# Replacements in a nanobody against a Chloroflexota anti-sigma factor antagonist

The target is an anti-sigma factor antagonist from a Chloroflexota bacterium, possibly one domain of the full protein: MDSLTSLTTEERPDGLKVVRIHGDLDSMGTQLIQDAFSRAISDRTDTVIVDLSDVKFLSSSGMAMLLVKGKMLRQGGGNLILAGPSERVLDVLRLSGFHELFEIYPSVEEALAALEKRQGKK

The starting binder is a 118-residue nanobody: QVQLQESGGGLVQPGGSLRLSCIASGRTSSIKLAGWFRQVPGKERTFVSGIRWSDGASYYVNSVKGRFTISRDRAKNTVYLQMNSLKPEDTAVYYCAADLSGSTSNYWGQGTQVTVSS

A model of the two together, with the target as the first chain:
């Protein structure tokens, strides 16, 4: 019995958001969390890391949800970053062309490290 | 660079079957992933099925699981989609896609029409 798809949000001291998705992003799972996902990513200037490490399956519905919000953030000067996809999920993301549109890291920790390096010490 | 050529689309009755083929040519040794997407007019292209070239690990959208089977023949540089128990909602243009090692872009075929209608 797979549990219902859910989402948690962590706001970090540096102004970053980490949105953690738990469960499948199929039609049902996406429908269950899409309002919460939209509320978590309401500011077009946000940088948001979406943690996919607990996502076992990603459908066209789930990819569409990510795409809509990722494009909204890019247009507003923000960014949506994907982190921690399984080998299976990463294959689907790459075949779908998501690596052309979004940064994808093996983990949230690596995404955070890359963001710190990009900002530099000035 | 690779070129992808789909074939096997057509008109079929509900419950029927079709087999799509996609032949890759060019730098085919770099293919890492291949798969099928479909598009209904006025809507975005959506994932149907994918296969990892090296070991044959395969993936499906839930709506086609148990009805569609993806496979590949590495010697012929061909990916197949066997579509059984077809439904009117499977009607779409089906596109073959490939992801290559070291590439920043995916490659797409021109599409083949599948129509499921009584």
């Amino acid at each position: 019995m797979d549990s219902l798809t859910s989402l948690t949000t962590e706001e970090r001291p540096d102004g970053l958001k980490v949105v953690r998705i738990h469960g499948d992003l199929d039609s049902m799972g996406t429908q269950l969390i899409q309002d919460a996902f939209s509320r978590a990513i309401s500011d077009r200037t946000d940088t948001v890391i979406v943690d996919l490490s607990d996502v076992k399956f990603l459908s066209s519905s789930g990819m569409a949800m990510l795409l809509v919000k990722g494009k909204m953030l890019r247009q507003g000067g923000g960014n949506l970053i994907l982190a921690g996809p399984s080998e299976r999920v990463l294959d689907v993301l790459r075949l779908s062309g998501f690596h052309e549109l979004f940064e994808i890291y093996p983990s949230v920790e690596e995404a955070l490290a890359a963001l710190e390096k990009r900002q530099g010490k000035k | 660079q690779v070129q992808l050529q789909e074939s096997g689309g057509g008109l079929v009755q509900p419950g029927g079957s079709l087999r799509l083929s996609c032949i890759a040519s060019g730098r085919t040794s770099s293919i890492k992933l291949a798969g099928w997407f479909r598009q209904v007019p006025g809507k975005e292209r959506t994932f149907v099925s994918g296969i990892r070239w090296s070991d044959g690990a395969s993936y499906y959208v839930n709506s086609v699981k148990g009805r569609f089977t993806i496979s590949r023949d590495r010697a012929k540089n061909t990916v197949y989609l066997q579509m059984n128990s077809l439904k009117p909602e499977d009607t779409a243009v089906y596109y073959c896609a490939a992801d290559l090692s070291g590439s920043t872009s995916n490659y797409w075929g021109q599409g083949t029409q599948v129509t499921v209608s009584s």

Numbering runs sequentially along each chain, without an antibody numbering scheme. All structures and binding effects here are computed, and none is measured.

The site centers on a helical stretch of the target, where charged E87, R88, D91 and R94 lie beside hydrophobic V92 and L95, followed by S96, G97, H99 and E100. The nanobody meets it with all three binding loops (CDR1 to CDR3) and with its framework, where F37 rests on target L95 and S96, F47 on V92, and T46 on S60.

Each round modifies the incumbent, the best design so far, and is judged against it.

## Round 1: D99→A + T104→S + S105→G

In the binder's CDR3, D99 lies against target R94 and forms a salt bridge with it. T104 grazes target H99 and E100, and S105 grazes E100.

Shrinking all three is predicted to be severely damaging, and the variant has no reliable placement on the target. The missing salt bridge is a plausible cause, although a glycine could also loosen the loop.

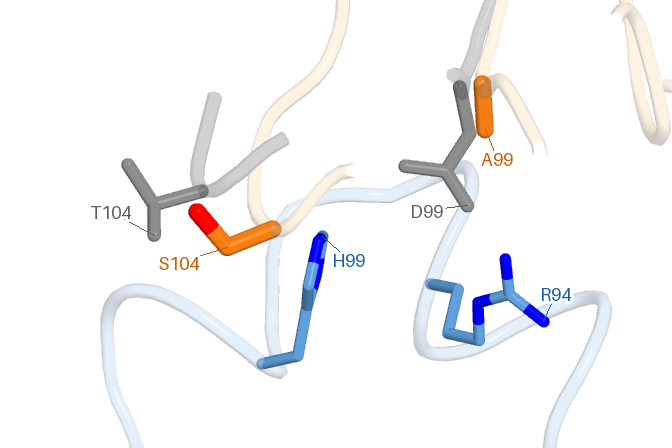
D99→A and T104→S near target R94 and H99, with old side chains in gray, new ones in orange and target residues in blue. Throughout, dashed lines are the polar contacts of just the one model drawn; the description keeps to bonds found in a majority of the models.

## Round 2: D99→T

Binder D99, the partner of target R94, now changes alone.

This too is predicted to be severely damaging, leaving no dependable binding mode. Threonine is similar in size but neutral and branched, so it probably gives up the attraction to R94 with little in return.

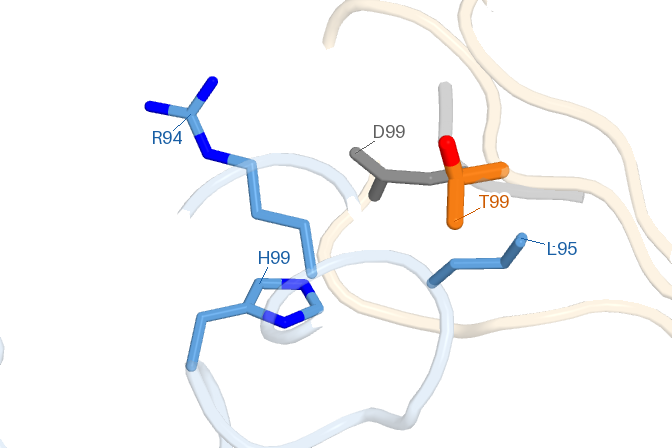
D99→T beside target R94, L95 and H99.

## Round 3: Y59→P + L100→G + S105→E

Binder Y59 in CDR2 lies against target R88 and D91 and hydrogen-bonds to D91. In CDR3, L100 brushes target R94, and S105 brushes E100.

The prediction is heavy damage, with no trustworthy complex. Proline could distort the CDR2 strand, glycine could slacken CDR3, and glutamate could repel target E100. The round cannot separate these effects.

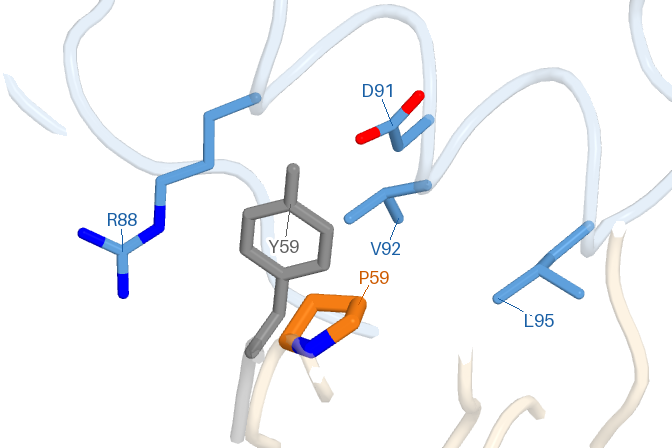
Y59→P beside target R88, D91, V92 and L95.

## Round 4: L33→K

Binder L33 in CDR1 nestles against target D91, R94 and L95.

Lysine here is predicted to be severely damaging, and the binder's placement becomes uncertain. A positive charge might seem to suit D91, but it would also approach R94 and replace a hydrophobic partner of L95, which likely costs more.

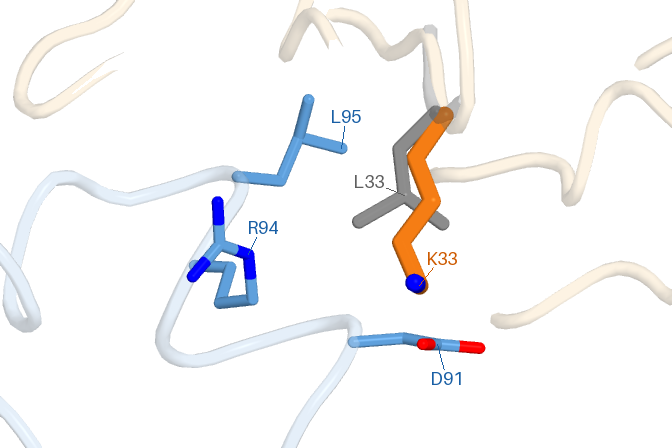
L33→K, laid onto the incumbent's pose, with target D91, R94 and L95.

## Round 5: Y59→N + D99→F + T104→R

These replacements remove binder Y59 from target R88 and D91, D99 from its salt bridge with R94, and T104 from its light contact with H99 and E100.

The combination is predicted to be advantageous and becomes the incumbent. N59 hydrogen-bonds to target R88 and sits against R88 and V92. F99 lies against target R94 and H99, while R104 only skims H99 and E100.

The salt bridge is therefore dispensable in this setting, perhaps because an aromatic face is another good partner for arginine. Credit cannot yet be divided among the three replacements.

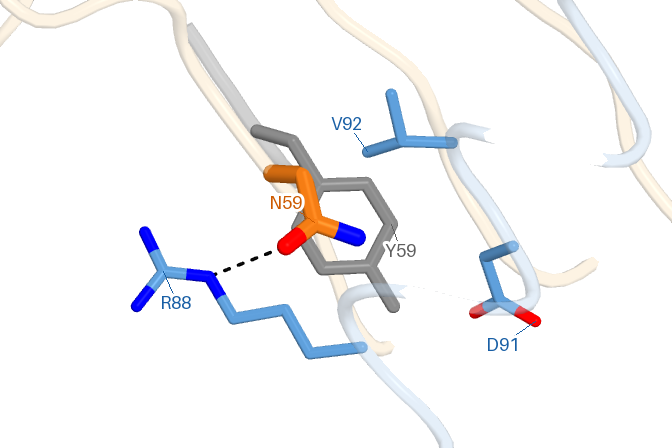
Y59→N beside target R88, D91 and V92.

## Round 6: S105→T

Binder S105 in CDR3 has only a glancing contact with target E100.

Threonine is predicted to be tolerated, with essentially no change, and the incumbent stays. The contact remains as faint as before, suggesting that the added methyl group has little to interact with.

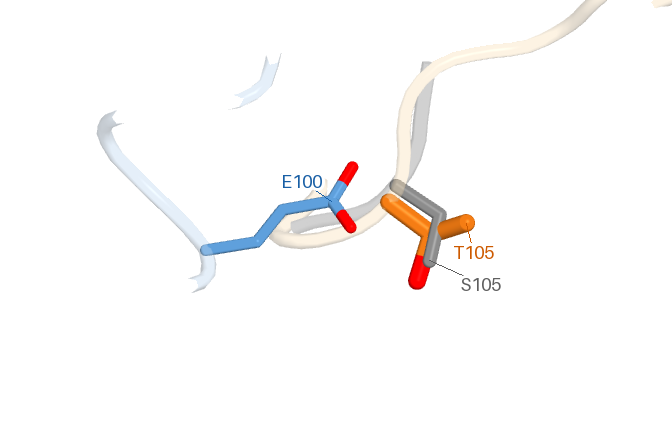
S105→T beside target E100.

## Round 7: A34→G + G50→S + S105→R

Binder A34 in CDR1 and G50 in CDR2 each lightly touch target L95, and S105 does the same with E100.

Together the replacements are predicted to be damaging. All three contacts stay marginal, and R105 forms no salt bridge with E100. Binder A97 now presses on target L95, while L33 loses R94. A shift in the fit around L95 may be responsible, but no single replacement can be blamed.

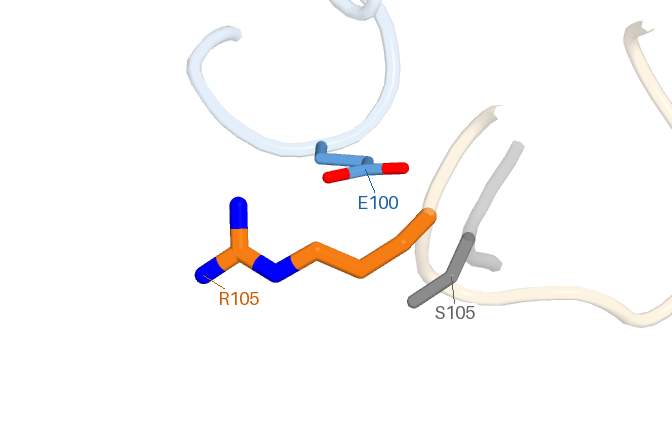
S105→R beside target E100.

## Round 8: K32→Q + A98→V + N106→H

Binder K32 in CDR1 has no steady target contact, and A98 in CDR3 just reaches target L95. N106, also in CDR3, hydrogen-bonds to the backbone of target R94 and L95, and through its own backbone to E100.

This set is predicted to be damaging. Q32 grazes R94, and V98 still grazes L95. H106 keeps the bond to L95 and lies along target L95, S96, G97 and H99, but the bonds to R94 and E100 disappear.

Elsewhere, binder N59 loses its hydrogen bond to R88 and its contact with V92, R104 approaches the like-charged target R94, and R52 settles against E87. The added packing apparently fails to make up for the lost interactions.

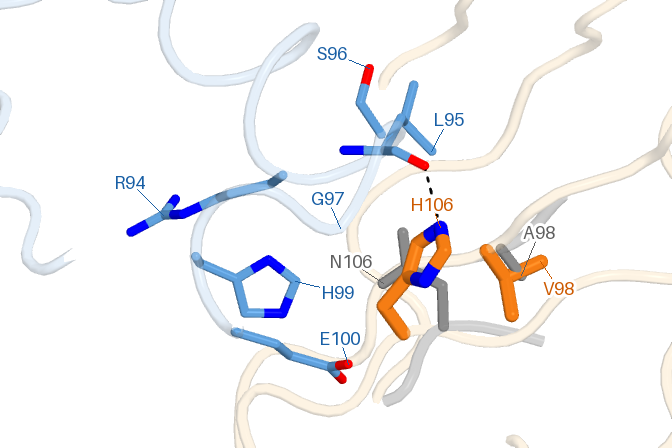
N106→H and A98→V beside target R94, L95, S96, G97, H99 and E100.

## Round 9: N59→Y

Binder N59, which hydrogen-bonds to target R88 and contacts V92, reverts to the starting tyrosine.

The reversion is predicted to be damaging. Y59 regains its contacts with R88 and D91, including the D91 hydrogen bond, and binder R52 rests against E87. However, the R88 hydrogen bond and the V92 contact are gone. This isolates one part of round 5: alongside F99 and R104, asparagine is preferred to tyrosine.

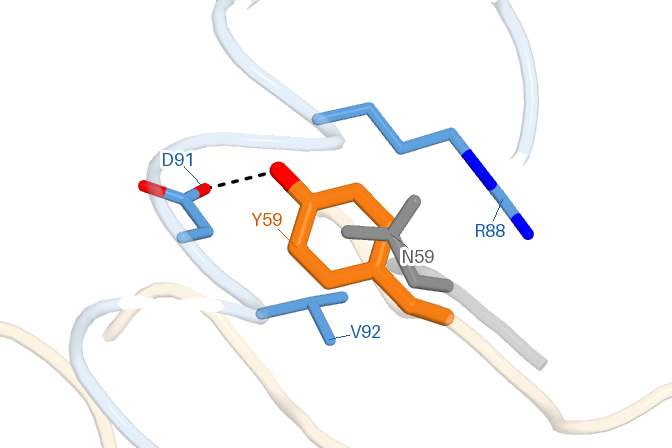
N59→Y beside target R88, D91 and V92.

## Round 10: L33→T + N59→F + S105→N

Binder L33 contacts target D91, R94 and L95, N59 engages R88 and V92, and S105 skirts E100.

Severe damage is predicted, and no convincing arrangement of the two proteins emerges. Threonine offers L95 less hydrophobic surface, and phenylalanine cannot make asparagine's hydrogen bond. Either could matter, and the role of N105 is unresolved.

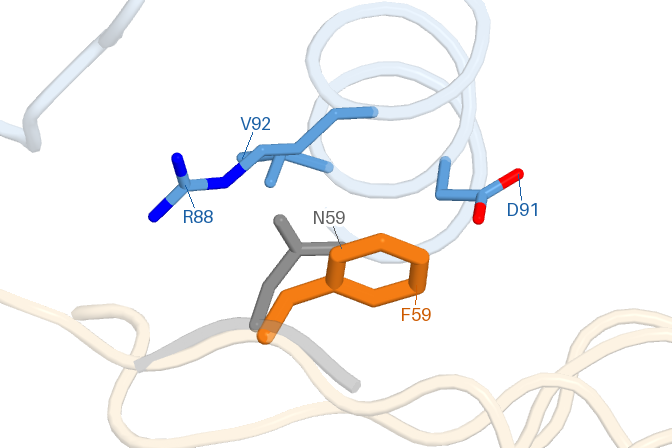
N59→F, laid onto the incumbent's pose, with target R88, D91 and V92.

## Round 11: N59→Q

Glutamine keeps the amide of binder N59, the partner of target R88 and V92, but extends it by one carbon.

Even this conservative replacement is predicted to be damaging. Q59 lies against R88 and hydrogen-bonds to both its side chain and its backbone, and binder R52 again rests on E87. As with tyrosine, the V92 contact is lost. The likely lesson is that asparagine's short reach lets it serve R88 and V92 at once.

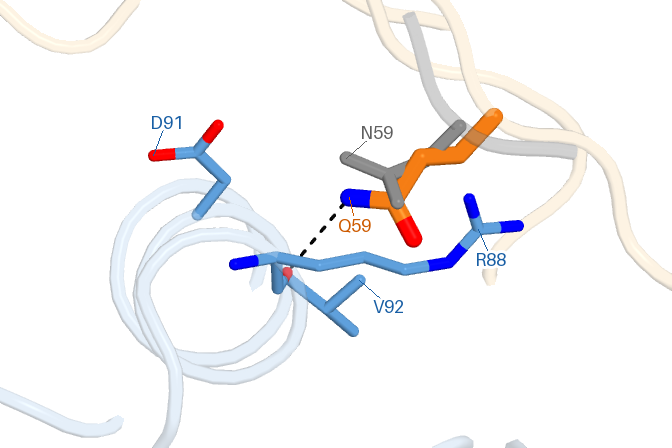
N59→Q beside target R88, D91 and V92.

## Round 12: G35→A + G50→R + A97→T

Binder G35 in CDR1, G50 in CDR2 and A97 at the base of CDR3 are small residues that each lightly touch target L95.

Enlarging all three is predicted to be severely damaging, with no credible docked structure. Crowding around L95 is a reasonable explanation, especially with a bulky, charged arginine, though none of these replacements is tested alone.

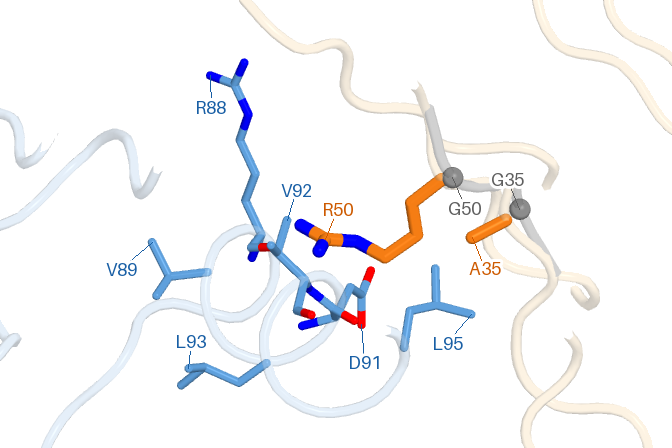
G50→R and G35→A, laid onto the incumbent's pose, with target R88, V89, D91, V92, L93 and L95.

## Round 13: A97→V

Binder A97, at the edge of contact with target L95, alone gains two methyl groups.

Valine is predicted to be advantageous, and this design becomes the incumbent, carrying N59, F99 and R104 with it. V97 still only brushes L95, so its direct contacts do not explain the gain. It may fill space at the base of CDR3 and steady the loop.

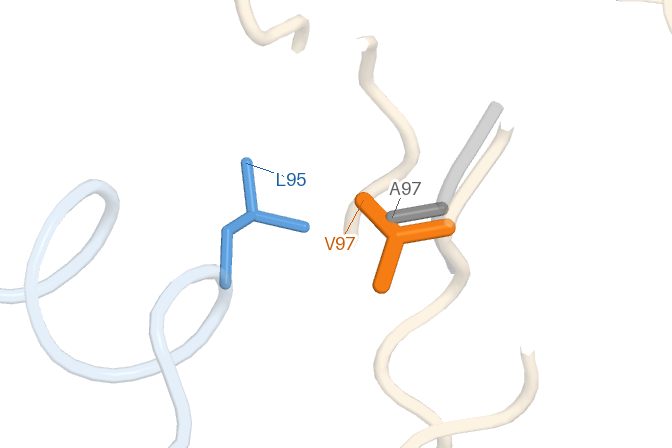
A97→V beside target L95.

## Round 14: N59→Y + V97→A + F99→L

Binder N59 engages target R88 and V92, V97 brushes L95, and F99 lies against R94 and H99.

The trio is predicted to be severely damaging, and the complex can no longer be modelled with confidence. Two replacements restore residues that fared worse in rounds 9 and 13. Leucine also removes the aromatic face next to R94, but its own cost is unknown.

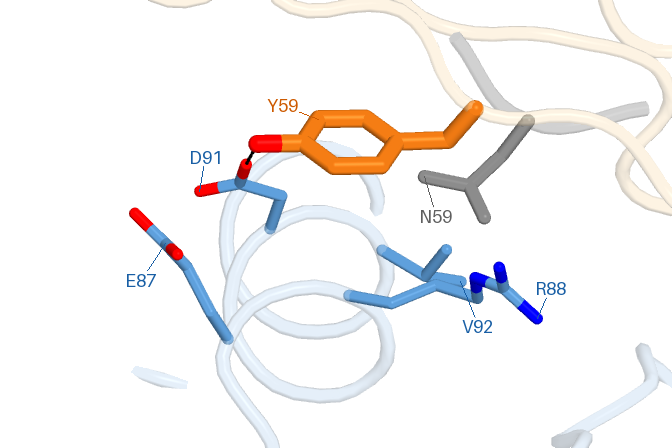
N59→Y beside target E87, R88, D91 and V92.

## Round 15: L33→F + G35→R + R52→K

Binder L33 sits against target D91, R94 and L95, and G35 skims L95. R52 in CDR2 forms salt bridges with E87 and D91.

Here the prediction is severe damage, without a reliable binding geometry. Phenylalanine and arginine add bulk near L95, while lysine keeps the charge at 52 but may span the two acids less well. The individual contributions cannot be read off.

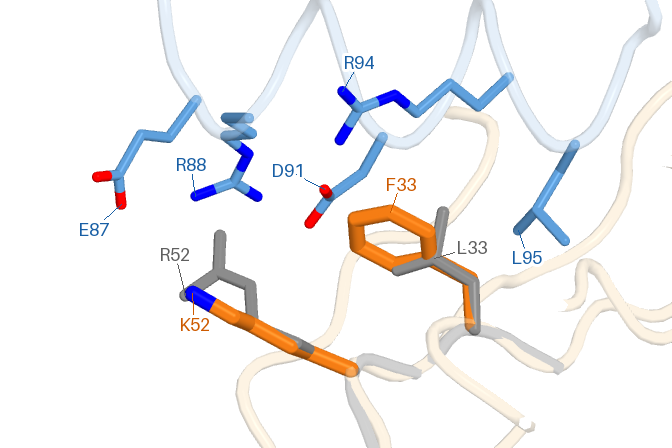
L33→F and R52→K, laid onto the incumbent's pose, with target E87, R88, D91, R94 and L95.

## Round 16: G35→R

Binder G35, a close neighbor of target L95, is replaced on its own.

Arginine is predicted to be severely damaging, again leaving the placement unresolved. A long, charged side chain probably cannot fit beside this leucine. This replacement could by itself account for round 15, which therefore says little about F33 or K52.

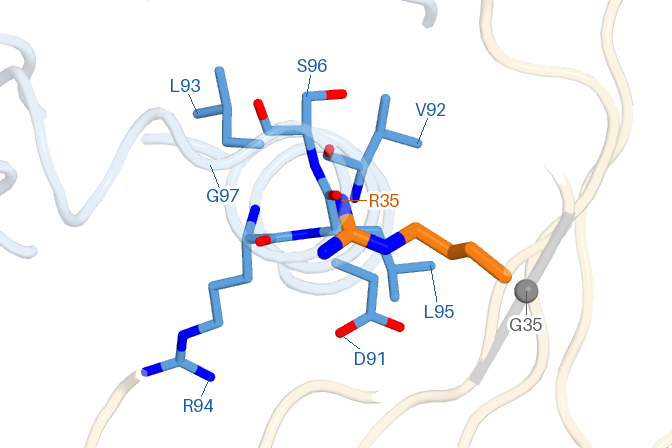
G35→R, laid onto the incumbent's pose, with target residues D91 through G97.

## Round 17: F99→R

Binder F99 presents its ring to target R94 and H99.

The replacement is predicted to be severely damaging, and no well-supported complex remains. Arginine would put a positive charge next to R94. Across the rounds, this position seems to need a specific complement to R94, either a negative charge or an aromatic face.

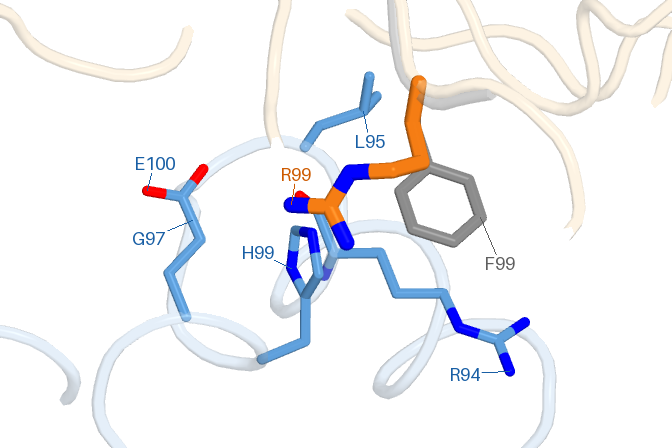
F99→R, laid onto the incumbent's pose, with target R94, L95, G97, H99 and E100.

## Round 18: R104→V

In the current incumbent, binder R104 is more engaged than it was in round 5. Its backbone hydrogen-bonds to target H99, and it lies against E100 and hydrogen-bonds to that residue's backbone.

Valine is predicted to be damaging, so the incumbent stays. V104 only grazes H99 and E100, probably because a short, nonpolar side chain cannot reproduce arginine's reach and hydrogen bonding.

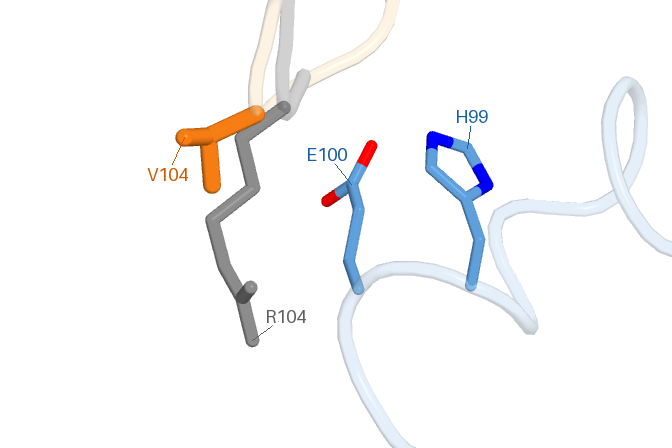
R104→V beside target H99 and E100.

## The final design

The best design is that of round 13, carrying Y59→N + A97→V + D99→F + T104→R. It is predicted to bind far better than the start, although its modelled interface is only moderately confident.

Its sequence is: QVQLQESGGGLVQPGGSLRLSCIASGRTSSIKLAGWFRQVPGKERTFVSGIRWSDGASNYVNSVKGRFTISRDRAKNTVYLQMNSLKPEDTAVYYCVAFLSGSRSNYWGQGTQVTVSS

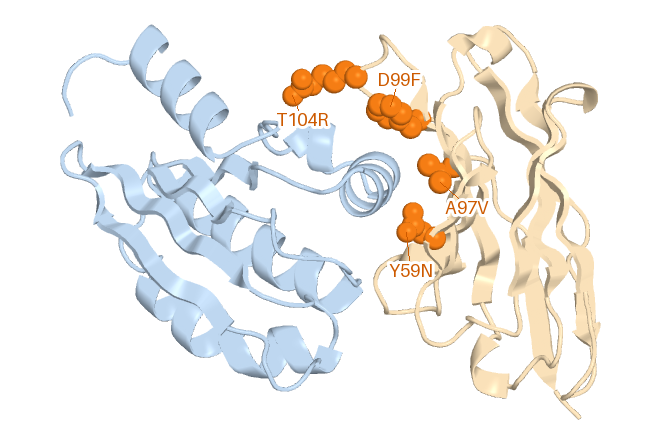
The final complex, with the target in pale blue, the binder in pale orange and side chains that differ from the start as orange spheres.

## What this target wants from a binder

The predictions favor a close, largely hydrophobic fit around target V92 and L95. Binder L33, F37 and F47 provide it, although the two phenylalanines are never varied. Nearby, glycine at 35 appears to leave necessary room, and valine at 97 is preferred to alanine.

Around that center, the favored design pairs binder R52 with target E87 and D91, and uses a compact asparagine at 59 to reach both R88 and V92. An aromatic ring at 99 covers target R94 and H99. Binder R104 and N106 add hydrogen bonds along the target's R94 to E100 stretch, many involving backbone atoms. Position 105 is peripheral and accepts serine or threonine.

The predictions argue against lysine at 33, arginine at 35 or 99, threonine in place of aspartate at 99, tyrosine or glutamine at 59, and valine at 104. More broadly, they favor keeping bulky charged groups away from target L95 and avoiding positive charge directly beside target R94.